Client: My target is a NUDIX hydrolase from Gemmatimonadaceae: MPHFTYVLALLFTEDRRRVVLMHKTRPAWQAGRVNALGGKLLPGESALDAARREVREEAGVDVATWEEFLVWDDPVYRMHAVRAFDAAAHGARTAEDQAVFLADAAALPPNVIDNLRWLVPLALDRDVAAPVAVRSAAPEGSGLTEPPPNG

The starting nanobody is: QVQLVESGGGLVQAGGSLRLSCTASGRTSDDLDMAWFRQAPGKERDRVSAIELSTGQTWYHDSVKGRFTISRDNAKNTVYLQMNSLKPEDTAVYYCAASNDWMSIVWNKFDYWGQGTQVTVSS

Predicted complex (target, then binder):
Amino acid sequence: MPHFTYVLALLFTEDRRRVVLMHKTRPAWQAGRVNALGGKLLPGESALDAARREVREEAGVDVATWEEFLVWDDPVYRMHAVRAFDAAAHGARTAEDQAVFLADAAALPPNVIDNLRWLVPLALDRDVAAPVAVRSAAPEGSGLTEPPPNG
Amino acid sequence: QVQLVESGGGLVQAGGSLRLSCTASGRTSDDLDMAWFRQAPGKERDRVSAIELSTGQTWYHDSVKGRFTISRDNAKNTVYLQMNSLKPEDTAVYYCAASNDWMSIVWNKFDYWGQGTQVTVSS
Repeated sequence: MPHFTYVLALLFTEDRRRVVLMHKTRPAWQAGRVNALGGKLLPGESALDAARREVREEAGVDVATWEEFLVWDDPVYRMHAVRAFDAAAHGARTAEDQAVFLADAAALPPNVIDNLRWLVPLALDRDVAAPVAVRSAAPEGSGLTEPPPNG
Repeated sequence: QVQLVESGGGLVQAGGSLRLSCTASGRTSDDLDMAWFRQAPGKERDRVSAIELSTGQTWYHDSVKGRFTISRDNAKNTVYLQMNSLKPEDTAVYYCAASNDWMSIVWNKFDYWGQGTQVTVSS
């Protein structure tokens, strides 16, 4: 049963050629990588509304219409991947502390988070019926046997 | 940047209760995710429970559902793990972990860890 819900928001330009991405500085496992916009859903919030809110907060643009194209199910969480094709993408700017930029949707930066390499093409594939359902592999233990370092 | 201090561990008889506390200090944010892990000798570190402080959403490992409750006091940047109906198999060092952004819970990639507190449940 999912307990944590997230949105991954792919905002494309209206011609579908560029996508708004973010240089990540946190969390540590994403630092130095590039990801899409997104975040946690608020209690009672839809994924489409969360995308609109997160994109305004992170990129300073208001995009009213979003479509879910993929739902990722995991025993611990659910991630909603949503897309929009909107001229507002040209106005996307850094509105918080992590840099926002437009990237070529067909030639993603080499340091994107791994799943963007298939999520971005999927979001653009006109022949695929949305949404696509994906499941995580079954979760296992941490794989760690040593005590953690003190933080 | 964030320091975590656990407390509340100890020795308890099976069927008993303990409450663990984890206080975060330093450069915290409203987006802090916090979790409890436990590690018995010679075993992998296991996920126990997690909470997103910004939303109040919680998660529990199946082995502790109905017995353990994670809760928060955001004014104190503190989470609690109320452990009821304790069993000998709950014996472990319990670690608090935290991160200042989304999805750290998902991938067990927490940035900050406490020193751990021993919980021992005797038969």

How does it sit?

Consultant: All structures and outcomes here are computed, not measured. Numbering runs sequentially along each chain, not by an antibody scheme. CDR2 covers the target's Phe4, and Asp33 in CDR1 pairs with its Lys40. CDR3 reaches the target's Tyr6, Tyr77 and the stretch from Lys24 to Trp29, while the framework meets its C-terminal tail.

Client: The first candidate is D101L, in CDR3.

Consultant: Asp101 forms salt bridges with the target's Lys24 and Arg26 and touches Pro27. Computed binding goes down sharply. No reliable pose emerges, probably because leucine cannot balance those positive charges.

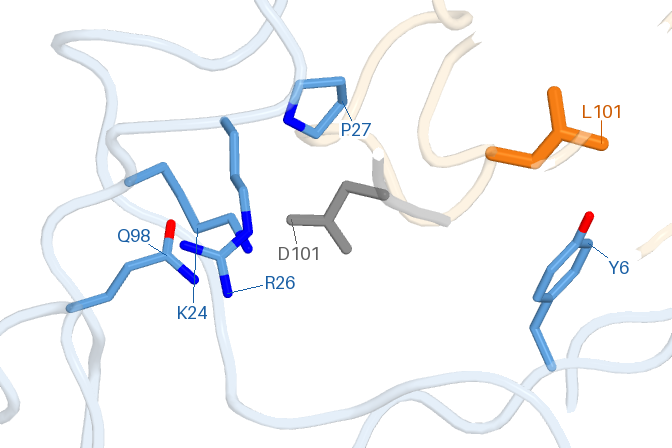
D101L beside the target's Lys24, Arg26 and Pro27, with the old side chain gray, the new one orange and target residues blue. Throughout, dashed lines are the polar contacts of just the one model drawn; a bond that most other predictions lack is treated as absent in the text.

Client: What about K109L?

Consultant: Lys109, in CDR3, rests against the target's Trp29. The substitution is predicted to be harmful. The model cannot place this candidate confidently; perhaps branched leucine fits the ring less well than a long, flexible lysine.

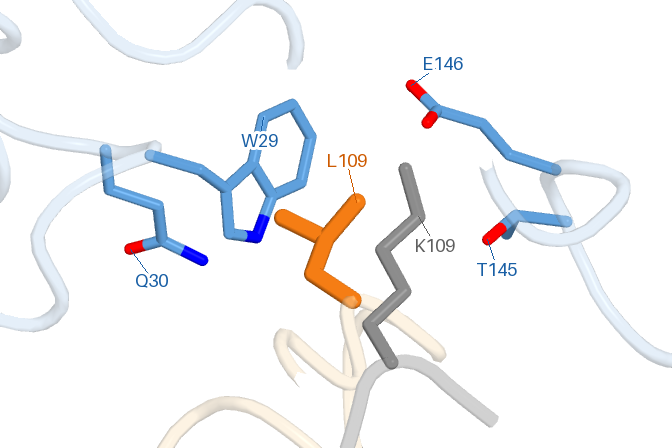
K109L with the target's Trp29, Gln30, Thr145 and Glu146.

Client: And N100D?

Consultant: Asn100, also in CDR3, only grazes the target's Arg26. The modelled interaction gets much stronger, making this the baseline. Asp100 lies against Arg26 with a backbone hydrogen bond, and the binder's Lys109 gains one to the target's Trp29. Extra negative charge plausibly suits this basic patch.

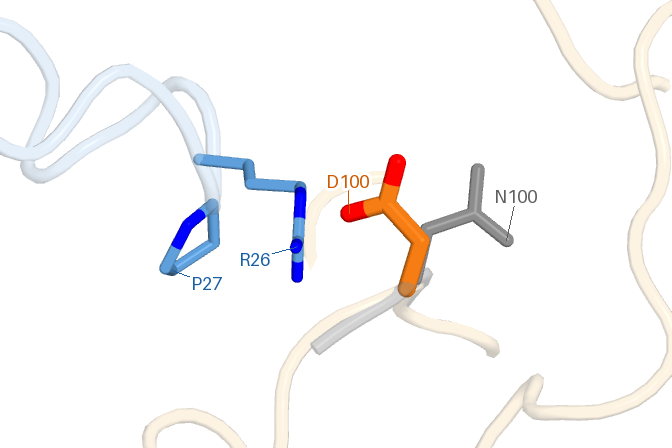
N100D with the target's Arg26 and Pro27.

Client: How does I51L+M103S compare?

Consultant: Ile51 in CDR2 brushes the target's Phe4, and Met103 in CDR3 contacts its Gln30. The pair is far less likely to bind, by the model. There is no dependable pose. Serine may leave a gap, but either substitution could be responsible.

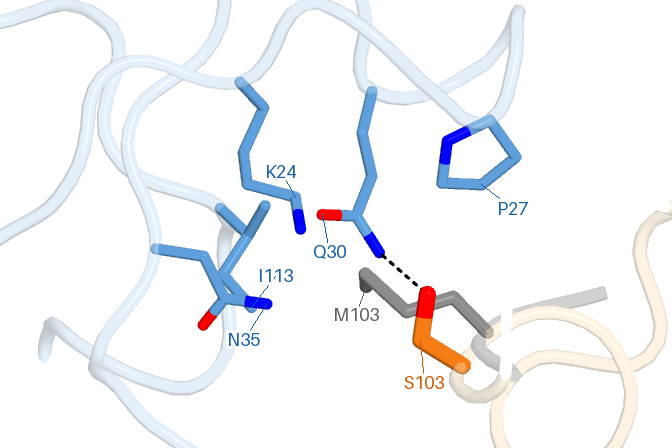
M103S with the target's Pro27, Gln30 and Asn35.

Client: Then M103K alone?

Consultant: This replaces the same methionine against the target's Gln30, and is expected to reduce affinity greatly. Lys103 forms a salt bridge with the target's Glu58, but the pose moves, and hydrogen bonds to its Tyr6, Lys40 and Arg26 disappear. The new charge pairing seems to come at the expense of the wider fit.

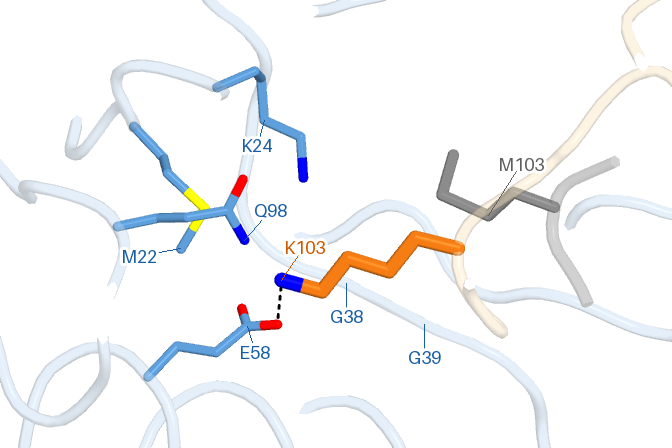
M103K with the target's Lys24, Glu58 and Gln98.

Client: What does T55W do?

Consultant: Thr55, in CDR2, leans on the target's Lys40. Computed binding falls steeply. Tryptophan reaches the target's Leu42 and Pro43, but the binder's Glu52, Ser54 and Asp100 lose hydrogen bonds, and its Asp46 comes near the target's like-charged Glu140. The large ring probably upsets the seating.

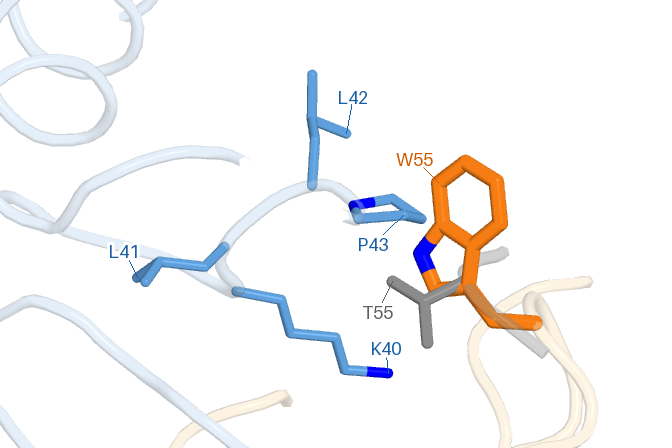
T55W with the target's Lys40, Leu42 and Pro43.

Client: And T58F, further along CDR2?

Consultant: Thr58 makes only glancing contact with the target's His3 and Phe4. This substitution is predicted to be helpful and joins N100D in the baseline. Phe58 settles against the target's Pro2, and aromatic rings often suit proline, which may explain the gain.

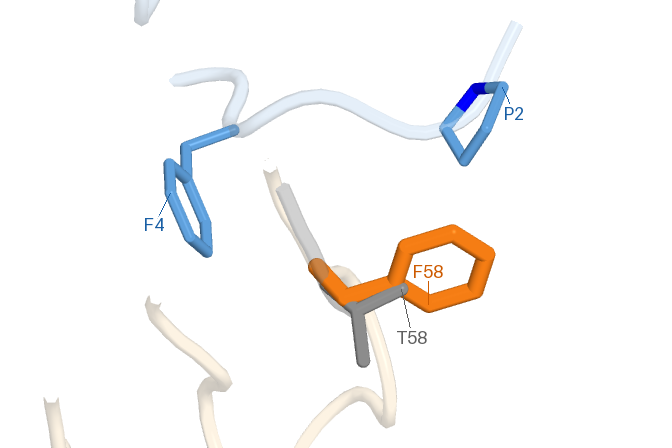
T58F with the target's Pro2 and Phe4.

Client: What happens with V106T?

Consultant: Val106, in CDR3, nestles against the target's Tyr6 and Tyr77. The modelled interaction gets much weaker. Threonine keeps both contacts and adds a backbone hydrogen bond to Tyr77, but the binder's Met103 and Lys109 lose interactions with the target's Trp29. A hydroxyl may be unwelcome between those rings.

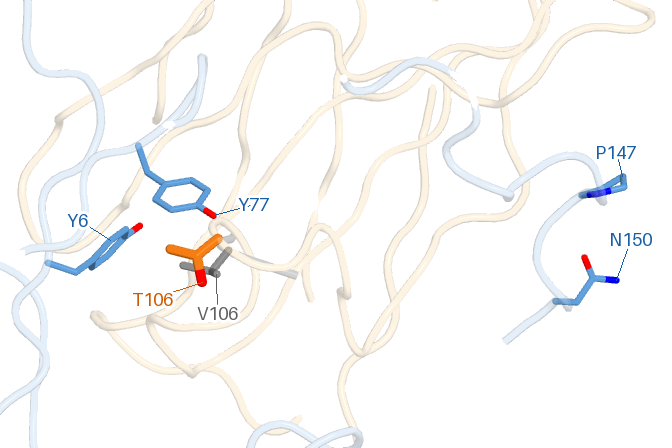
V106T with the target's Tyr6 and Tyr77.

Client: How about I105Q+F110V?

Consultant: Both are in CDR3: Ile105 touches the target's Phe4, and Phe110 just skims its Trp29. Together they are predicted to be very harmful. No convincing pose results. Lost hydrophobic contact or lost loop support could explain it, but this candidate cannot separate them.

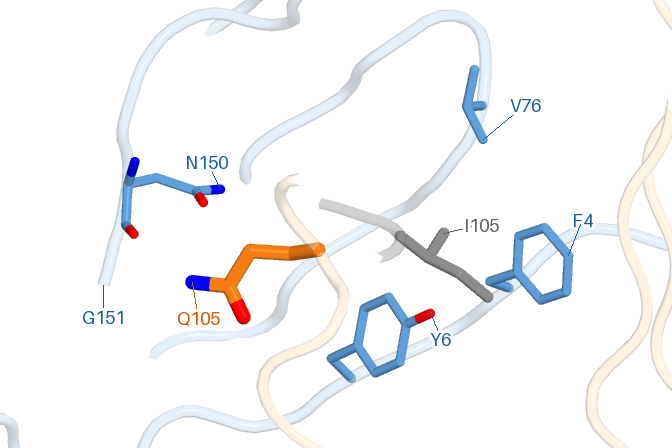
I105Q with the target's Phe4, Tyr6 and Val76.

Client: And F110Q by itself?

Consultant: Phe110 has only that faint contact with the target's Trp29, yet computed binding drops a long way. Gln110 makes no lasting target contact, the nanobody shifts, and interactions with the target's Pro2 and Lys40 are lost. I infer that phenylalanine helps hold CDR3 in shape.

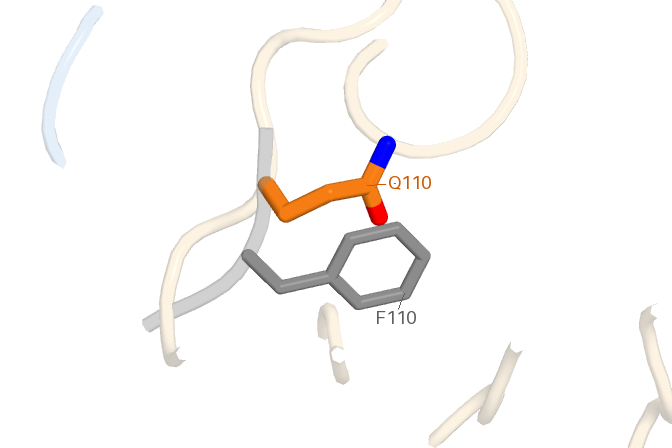
F110Q, with no target residue near enough to draw.

Client: What about T55S?

Consultant: In this baseline, Thr55 touches the target's Lys40 and Pro43. Removing its methyl group is expected to reduce affinity substantially. Serine keeps no consistent contact, and the binder's Ser54 loses its hydrogen bond to Lys40, as it does with tryptophan. Threonine's size seems well matched to this spot.

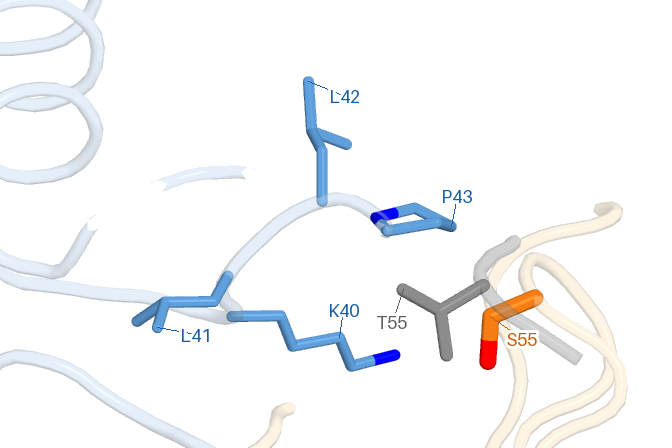
T55S with the target's Lys40 and Pro43.

Client: How does V106Y fare?

Consultant: It replaces the valine against the target's Tyr6 and Tyr77, and is much less likely to bind, by the model. Tyr106 keeps those contacts and reaches the target's Met79, but the binder's Lys109 again loses its hydrogen bond to Trp29. Both replacements suggest that the loop prefers something small and nonpolar here.

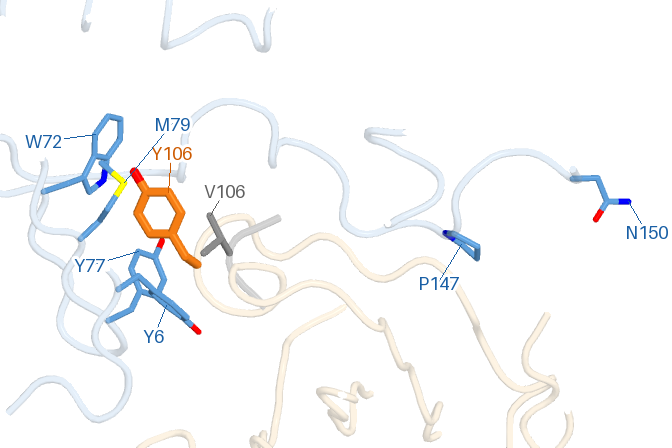
V106Y with the target's Tyr6, Tyr77 and Met79.

Client: And Q57I?

Consultant: Gln57, in CDR2, lies on the target's Phe4. The modelled interaction weakens greatly. Isoleucine touches Phe4 and neighboring His3, while the binder's Met103 and Lys109 lose interactions with the target's Trp29. The local contacts do not explain that distant change.

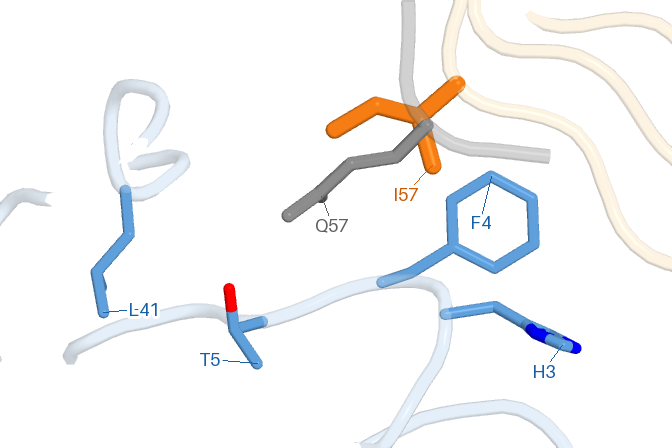
Q57I with the target's His3 and Phe4.

Client: What about Q57F+W107Y?

Consultant: Gln57 contacts the target's Phe4, and Trp107 in CDR3 meets its Trp29. The pair is expected to enhance affinity, so both enter the baseline. Phe57 spans the target's Phe4 and Pro43, and Tyr107 stays on Trp29, though the binder's Phe58 leaves Pro2. A flat ring may fit position 57 better than isoleucine, but neither substitution can be credited alone.

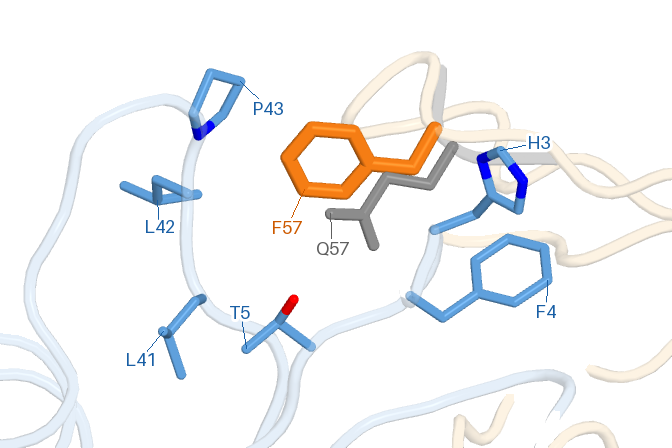
Q57F with the target's Phe4 and Pro43.

Client: And F58G+K109F?

Consultant: Phe58 now has a backbone hydrogen bond to the target's His3. Lys109 has one to its Trp29 and also lies against that residue. Computed binding goes down heavily. Gly58 scarcely reaches the target's Pro2 and Phe4, while Phe109 keeps the Trp29 interactions and adds its Thr145 and Glu146. Glycine may loosen CDR2, although the two effects are entangled.

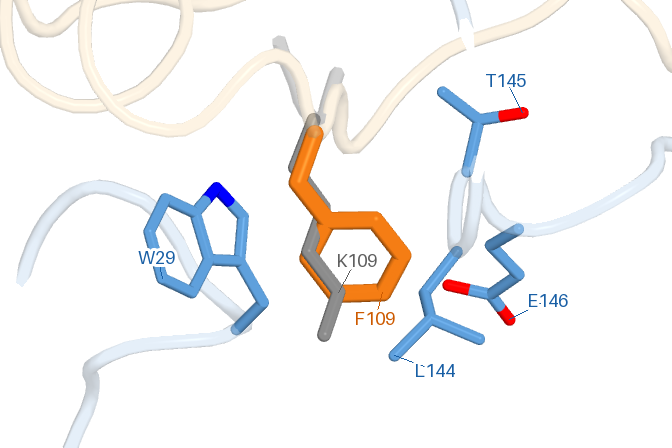
K109F with the target's Trp29, Thr145 and Glu146.

Client: Which design comes out best overall?

Consultant: The one carrying Q57F+T58F+N100D+W107Y, which has a confidently modelled interface and is predicted to bind far better than the start: QVQLVESGGGLVQAGGSLRLSCTASGRTSDDLDMAWFRQAPGKERDRVSAIELSTGFFWYHDSVKGRFTISRDNAKNTVYLQMNSLKPEDTAVYYCAASDDWMSIVYNKFDYWGQGTQVTVSS

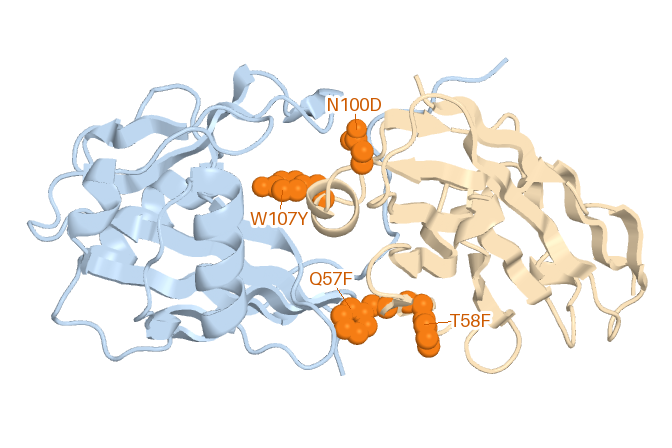
The final complex, with the target pale blue, the binder pale orange and side chains that differ from the start as orange spheres.

Client: So what does this target want from a binder?

Consultant: The predictions favor aspartates at binder positions 100 and 101, facing the target's basic Lys24 and Arg26 patch. Near the target's N-terminus they favor phenylalanine at 58, and at 57 when accompanied by Tyr107. Around the target's Lys40, they favor Thr55, with Ser54 keeping its hydrogen bond. Binder residues Asp33, Glu52 and Trp102 also contact Lys40, though no candidate varies them.

Elsewhere in CDR3, they favor compact, nonpolar Val106 against the target's tyrosines, Met103 near its Gln30, Lys109 on its Trp29, and Phe110 as a likely support for the loop. They argue against leucine at 101 or 109, isoleucine at 57, lysine at 103, resizing 55, and polar or bulky replacements at 106. Above all, they disfavor new local contacts that cost established hydrogen bonds elsewhere in the interface.